Side-chain swaps in a minibinder against a GIY-YIG nuclease

The site poses a problem of mixed chemistry. Greasy side chains lie among charged and polar ones, on a surface assembled from helices, strands and chain ends. A binder has to shed water from the oily parts without leaving polar groups buried and unpaired. The target is a GIY-YIG nuclease family protein from Thermosphaera aggregans, and the binder is a 73-residue miniprotein. All structures and changes in binding here are computed, not measured.

Target sequence: MSIREDALDSPGCYVLALIVSKNLEVKTRSSFFQIPKGVYFYVGSARGAGGVKARVFRHILRQGGRHWHIDYLLGAEEVYVSGFYAIPSQKEWDCEVEVARALSTALKPIPGFGCTDKVKDVSHLFECNHSLEDCLAIVYELLREKVREPSWFQNI

Starting binder: FSSKKRLTEEEKRYIRELKKENGLKDVSIFQVPVSSSSGDVVFVMWLPGDELLYFDDGKDLLEALEEYVEERR

The predicted pose of the binder on its target:
């Protein structure tokens, strides 16, 4: 079974796995975040044409406007994208909320990050206080058990 | 480079350096597990213009990347 057609070309959610190599201060137009060195997971969604593929690749690789909190974080050279999970979703399902809730059961939220229009959510950025390998396993199981089987794409 | 097996750290480093030396920031390469028990993977190379290429082994991935480098010269 080809993973690439189901995970990348569909609308859905993604979870970026990030390594922050030094303590950062992320200042946006309206917010300020302290981001300690460590392993992080960011939750986003892709609803447009091209699905998760188009959003993850073009958004992350481009130096677009600084509108979203994730744009400010990804702009720092100390932040490395280790890979991402992709989760295909139904058209009417708000997988972003479900994924954020799942991660919050075991990971430490960075309060208010990425949730300007989702007042029910605590955060879309989560700190993981383990090795990258352990954190990836924890997140995989949280997503599989509480949301849906994810596909993992390790960045080379 | 081995077929359907994870790249070694040395192999990953070689690919990263090849990309860096040739200014390939617009090319993304991913390793995707297809079986947790076997360690089998698929490689995805994303080129400009929304072109995705899939490879079953690292040798084919490397050949494609090297060919891309030559075509851009």
């Amino acid at each position: 079974m080809s993973i690439r057609e189901d995970a990348l070309d569909s609308p859905g959610c993604y979870v970026l796995a990030l390594i922050v190599s030094k303590n950062l201060e992320v200042k946006t137009r309206s917010s300020f975040f302290q981001i300690p060195k460590g392993v992080y997971f960011y939750v986003g969604s892709a609803r447009g044409a091209g699905g998760v593929k188009a959003r993850v690749f073009r958004h992350i690789l481009r130096q677009g406007g600084r509108h979203w909190h994730i744009d400010y974080l990804l702009g720092a050279e100390e932040v490395y994208v280790s890979g991402f999970y992709a989760i295909p979703s139904q058209k009417e399902w708000d997988c972003e909320v479900e994924v954020a809730r799942a991660l919050s059961t075991a990971l430490k939220p960075i309060p208010g990050f990425g949730c300007t229009d989702k007042v029910k959510d605590v955060s879309h950025l989560f700190e993981c206080n383990h090795s990258l390998e352990d954190c990836l396993a924890i997140v995989y199981e949280l997503l599989r058990e509480k949301v849906r089987e994810p596909s993992w794409f390790q960045n080379i | 480079f081995s077929s359907k097996k994870r790249l070694t750290e040395e192999e990953k480093r070689y690919i990263r350096e090849l990309k860096k030396e040739n200014g390939l920031k617009d090319v993304s390469i991913f390793q995707v597990p297809v079986s947790s028990s076997s360690g089998d993977v698929v490689f995805v190379m994303w080129l400009p213009g929304d072109e995705l290429l899939y490879f079953d082994d690292g040798k084919d991935l490397l050949e494609a990347l090297e060919e891309y480098v030559e075509e851009r010269r």

Swaps are always in the binder, and each mutant is built on the running best and compared with it. The starting design has no reliable modeled position on the target, so its residues have no assignable contacts.

The first mutant combines L7->F, in a loop, with F30->Y, in the first strand. In the model, the pair appears to impair binding. The mutant also lacks a dependable placement, so contacts cannot explain the drop. Both swaps are dropped.

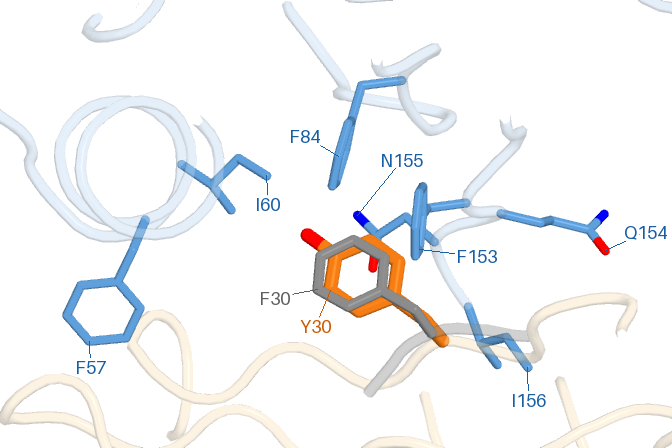
F30->Y near target F57, I60, F84 and F153 through I156, with the old side chain gray, the new one orange and target residues blue. The close-ups each come from a single predicted structure, whose polar contacts are dashed; the description keeps to bonds found in a majority of the models.

Next come R16->D in the first helix and Q31->K in the first strand, again with no known contacts to begin from. The predicted outcome is a looser binder than the running best. One swap reverses a charge and the other adds one, but with docking still uncertain neither can be blamed. The starting design stays.

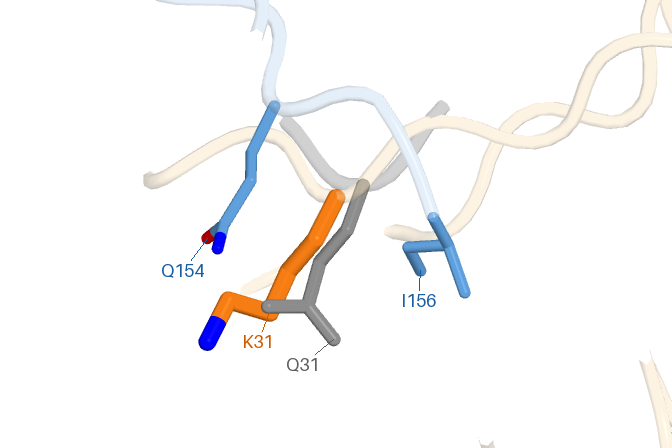
Q31->K near target Q154 and I156.

Q31->Y puts a ring on the first strand, while Y54->V takes one off the third. Relative to the running best, this mutant is predicted to bind worse. No trustworthy complex emerges to show why, and neither swap is kept.

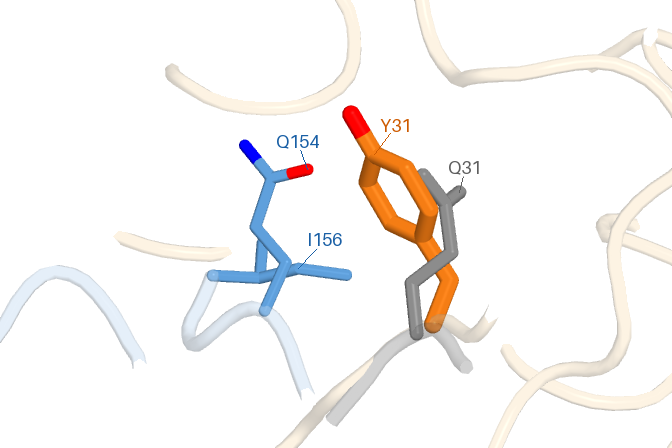
Q31->Y near target Q154 and I156.

K12->I in the first helix, S28->L in the first strand and V34->L in a loop each add hydrophobic character to the undocked starting design. The model says they greatly strengthen the interface, and a defined complex appears. I12 rests against the target's C-terminal I156, L28 covers the target's helical patch of F57, I60 and L61, and L34 lies along target R4. Greasy side chains plausibly suit these spots better than a charged lysine or a small serine, though credit cannot be divided among the swaps. All three enter the running best.

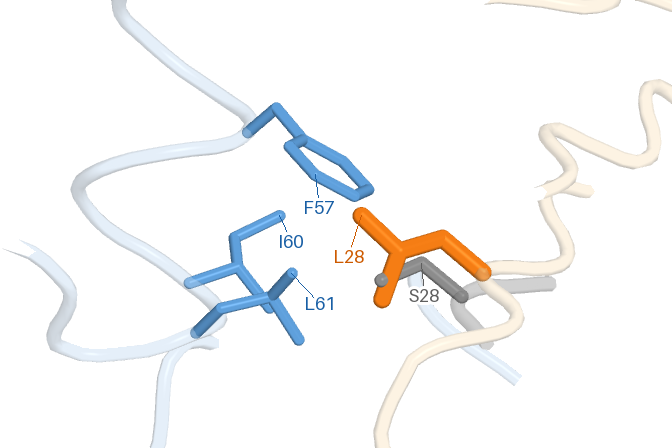
S28->L beside target F57, I60 and L61.

The next mutant carries K19->R and Y54->W. Binder K19, in the first helix, only grazes target I156, and Y54 leans on target E5. The binder bearing these swaps is predicted to engage the target more tightly than the running best does. R19 hydrogen-bonds to the backbone of I156, while W54 spreads over target R4, E5 and L8 and hydrogen-bonds to E5. Arginine's longer reach and tryptophan's broader face could each contribute. Both are carried forward.

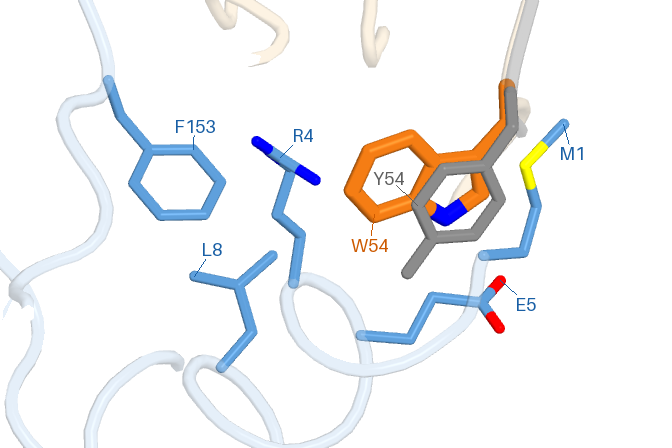
Y54->W beside target M1, R4, E5, L8 and F153.

R16->K, K25->Y and F30->I come together. Binder R16 hydrogen-bonds to target Y80 and the N155 backbone and touches I156, loop residue K25 brushes target L61, and F30 nestles among target F57, I60, F84, F153, Q154 and N155. If these swaps are applied, binding is expected to fall sharply. K16 keeps only the I156 contact, Y25 still just brushes L61, and I30 loses F57, I60 and F84. Elsewhere, binder D50 loses its salt bridge to target K53, and W54 leaves L8. Lost hydrogen bonds and an underfilled pocket are both likely costs. The mutant is discarded.

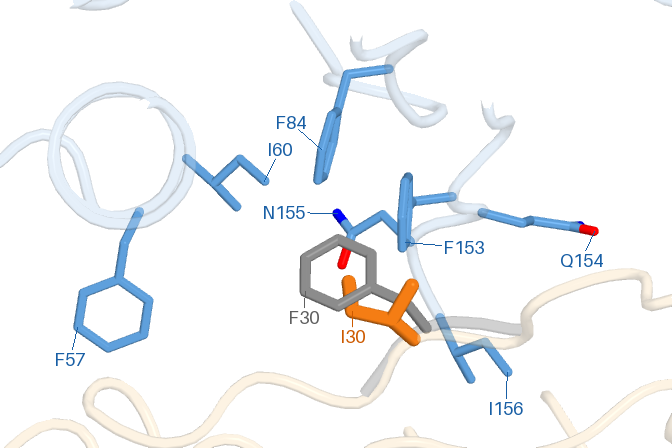
F30->I among target F57, I60, F84 and F153 through I156.

V44->L lengthens a second-strand residue that hardly reaches target F153, and D56->F replaces a loop residue with no lasting target contact. As modeled, the pair appears to leave binding about unchanged. L44 now meets F153 and F56 meets target M1, but binder R16 loses its bond to the N155 backbone and W54 slips off R4 and L8. The gains and losses may cancel. The running best stands.

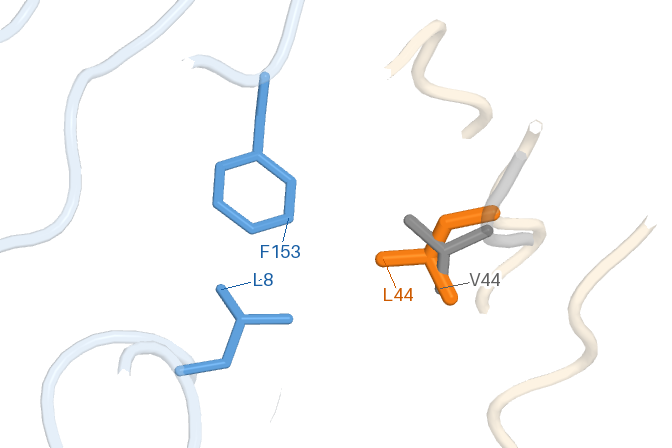
V44->L beside target L8 and F153.

R19->K and W54->F alter the arginine bonded to the target's I156 backbone and the tryptophan lying over target R4, E5 and L8. The computed result is a binder likely looser than the running best. K19 only skims I156, and F54 touches target I3 and E5 with no hydrogen bond. Binder V42 picks up M1, while L7 lets go of I156. This fits a benefit from R19, W54 or both, without separating them. Both residues are retained.

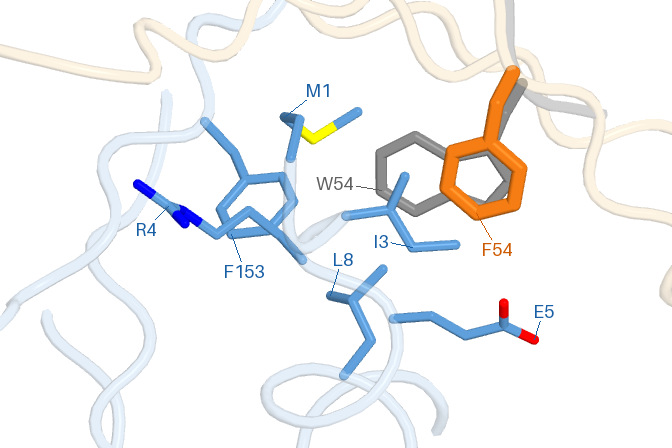
W54->F beside target M1, I3, R4, E5, L8 and F153.

D26->V changes a loop residue at the fringe of target L61. It comes with I29->Q, at a first-strand residue that lies against target I156 and pairs with it backbone to backbone. Relative to the running best, the mutant is expected to bind far worse. The model can no longer place it reliably. A polar side chain may undermine the strand pairing, or valine may distort the loop, but there are no contacts to decide by. Neither is kept.

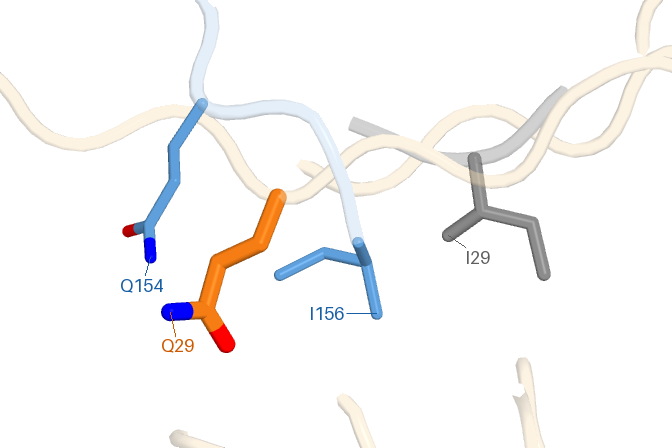
I29->Q near target Q154 and I156, with the mutant overlaid on the earlier design's pose.

I12->L, R19->W and Q31->L all involve residues touching target I156. Binder R19 bonds to its backbone, and Q31 also makes backbone and side-chain hydrogen bonds with target Q154. The model says the trio greatly weakens the interface. L12 and L31 still touch I156 and the backbone pairing survives, but the side-chain bond to Q154 goes and W19 finds no stable partner. Binder L7 leaves I156, and R16 loses its bonds to Y80 and N155. The target's tail seems to need polar partners as well as greasy cover. The swaps are set aside.

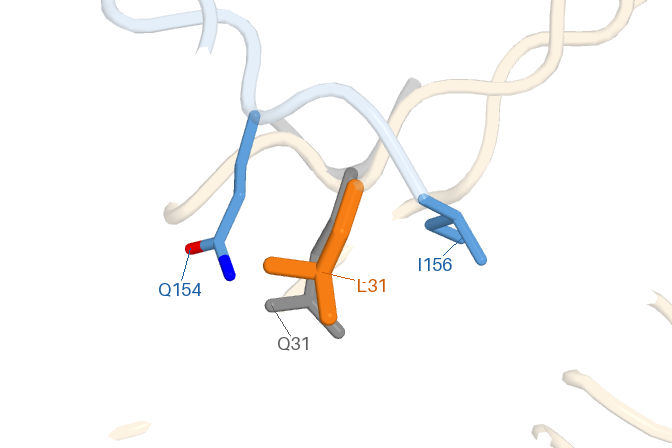
Q31->L beside target Q154 and I156.

L34->I reshapes the loop residue lying along target R4, and W46->R replaces a second-strand ring that contacts target F57 and L61. The binder bearing them is predicted to engage the target more tightly than the running best does. I34 stays against R4 and adds a hydrogen bond to it through its own backbone. R46 keeps only F57. Binder D50 and L52 shift onto F57, giving up a salt bridge and a packing contact, respectively, with target K53. Removing the bulky ring may let the sheet settle around F57. Both swaps join the running best.

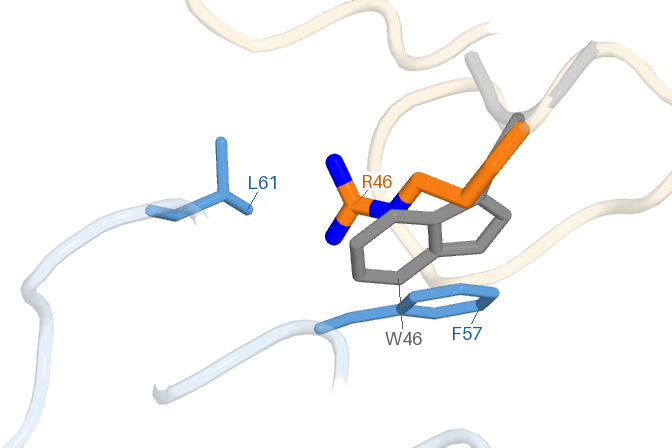
W46->R beside target F57 and L61.

I34->L restores leucine at the contact with target R4, alongside E67->R in the second helix, which has no persistent target contact. If these are applied, binding is expected to stay about flat. L34 keeps both the packing and the backbone bond, and R67 remains unengaged. That bond evidently does not require isoleucine, which hints that W46->R drove the preceding gain, provided E67->R is neutral. The running best is unchanged.

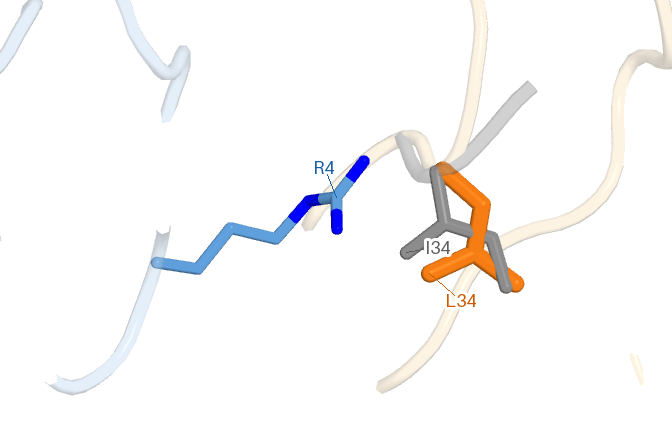
I34->L beside target R4.

Q31->F and L52->F put rings in place of the glutamine bonded to target Q154 and the third-strand leucine touching target F57. In the model, they appear to impair binding severely. F31 keeps the backbone pairing and lies against Q154 and I156, but cannot make the side-chain bond. F52 touches target K53 and F57. Binder L7 and I12 both lose I156, and R16 loses Y80, suggesting that added bulk displaces the binder's first helix from the target's tail. The mutant is dropped.

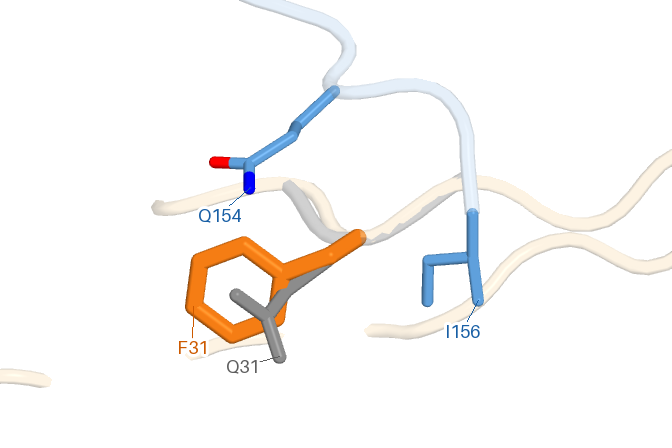
Q31->F beside target Q154 and I156.

I15->L alters a first-helix residue that scarcely meets target I156, and F30->D swaps the ring lodged among target F57, I60, F84 and F153 for a carboxylate. The predicted outcome is a far looser binder, with no credible docked position. Burying a charge in that oily pocket is the likelier cause, although the swaps are not tested apart. Neither goes forward.

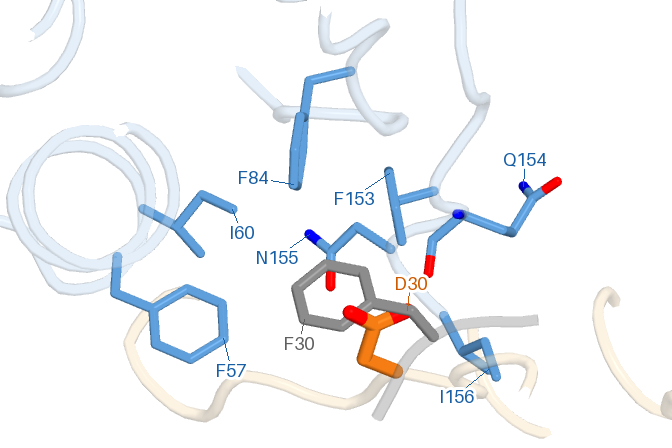
F30->D among target F57, I60, F84 and F153 through I156.

I29->N and L52->D make polar residues of the isoleucine against target I156 and the leucine against target F57. Relative to the running best, this mutant is predicted to bind much worse. N29 keeps its backbone pairing and contact with I156, and binder I15 now reaches I156 too. D52 forms a salt bridge with target K53, but both it and D50 are off F57, and I34 loses its bond to R4. An exposed salt bridge may be poor payment for uncovering an aromatic ring. The running best holds.

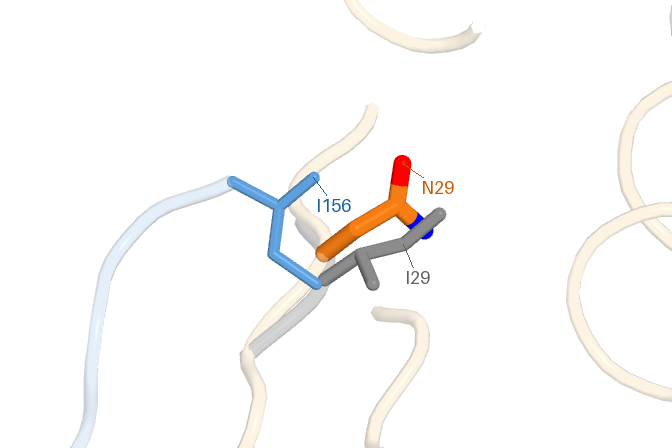
I29->N beside target I156.

R19->M, Q31->N and I34->M change residues that hydrogen-bond to target I156, Q154 and R4, respectively. The model says they weaken the interface greatly. M19 has no lasting contact, and M34 touches R4 without the backbone bond. Binder L7 and R16 come away from I156, and R16 loses its N155 bond. N31 preserves the same kinds of contact as glutamine, so the visible damage points more toward the methionines, without clearing the shorter amide. All three are discarded.

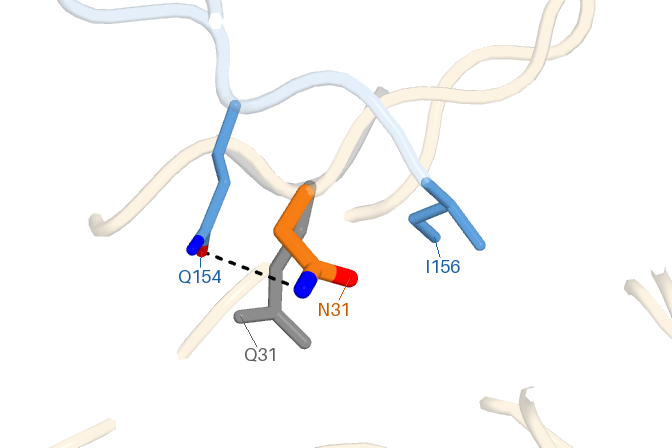
Q31->N beside target Q154 and I156.

F30->S and I34->A shrink the ring in the target's hydrophobic pocket and the side chain along target R4. The binder bearing them is predicted to engage the target far less tightly than the running best does. S30 reaches only target F153, and A34 keeps the backbone bond but no packing. Binder R16 loses its N155 bond, and D50 leaves F57. The loss of buried nonpolar surface is the probable reason. Neither swap is kept.

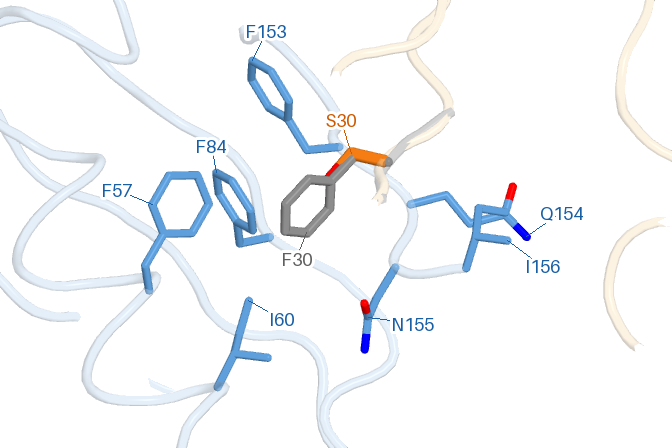
F30->S among target F57, I60, F84 and F153 through I156.

D26->G removes a side chain that glances off target L61, and F30->W enlarges the pocket ring. If these are applied, binding is expected to drop steeply. G26 remains at the edge of L61 and W30 touches the same target residues as phenylalanine, so local contacts do not explain the result. Farther off, binder I34 loses R4 entirely and D50 loses F57. An oversized ring may lever the binder out of position, or glycine may loosen the loop. The mutant is not adopted.

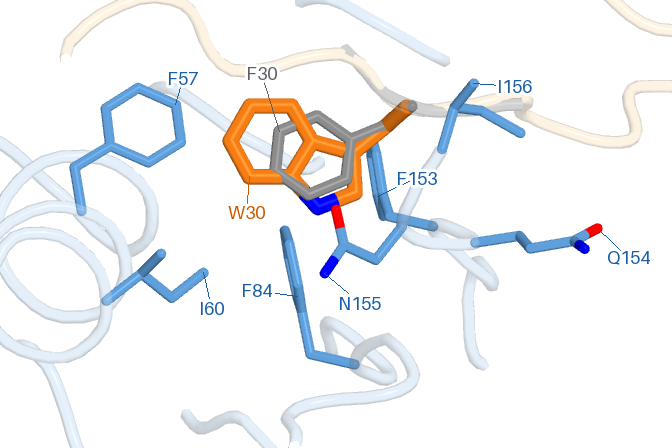
F30->W among target F57, I60, F84 and F153 through I156.

The best design overall is the one reached with L34->I and W46->R. It differs from the start by K12->I, K19->R, S28->L, V34->I, W46->R and Y54->W. Its modeled interface is well defined, and it is predicted to bind far better than the start.

Final binder: FSSKKRLTEEEIRYIRELRKENGLKDVLIFQVPISSSSGDVVFVMRLPGDELLWFDDGKDLLEALEEYVEERR

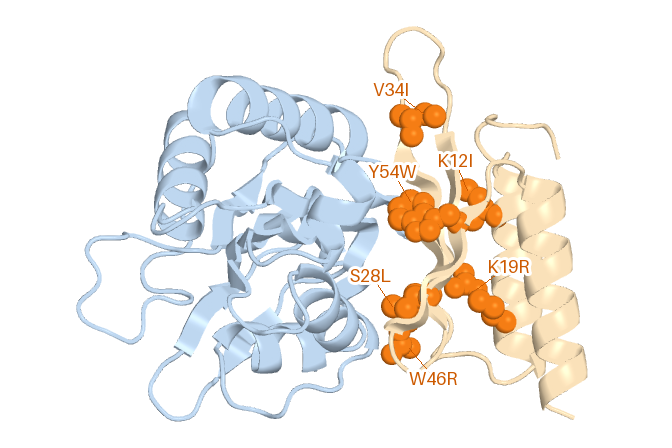
The whole final complex, with the target pale blue, the binder pale orange and side chains that differ from the start as orange spheres.

The predictions favor a binder whose first strand pairs with the target's C-terminal stretch, through the backbones of I29 and Q31, and fills the hydrophobic surface beside it. That means phenylalanine at binder position 30, among target F57, I60, F84 and F153, and leucine at 28, over F57, I60 and L61. Around target I156, they favor nonpolar cover from binder L7, I12 and I29, together with hydrogen bonds from arginines at 16 and 19 and from glutamine at 31 to the tail and nearby Y80.

Near the target's N-terminus, binder V32 and P33 meet R4 and, respectively, F153 and W152. Isoleucine or leucine suits position 34, and tryptophan at 54 covers target M1, E5 and L8. Binder R46, D50 and a leucine at 52 close around target F57.

The predictions argue against smaller, larger or charged residues at binder position 30, polar ones at 29, replacing the arginines at 16 and 19 or the glutamine at 31, and trading cover of F57 for a salt bridge. Because every mutant combines swaps, these preferences are inferences, firmest where different mutants agree.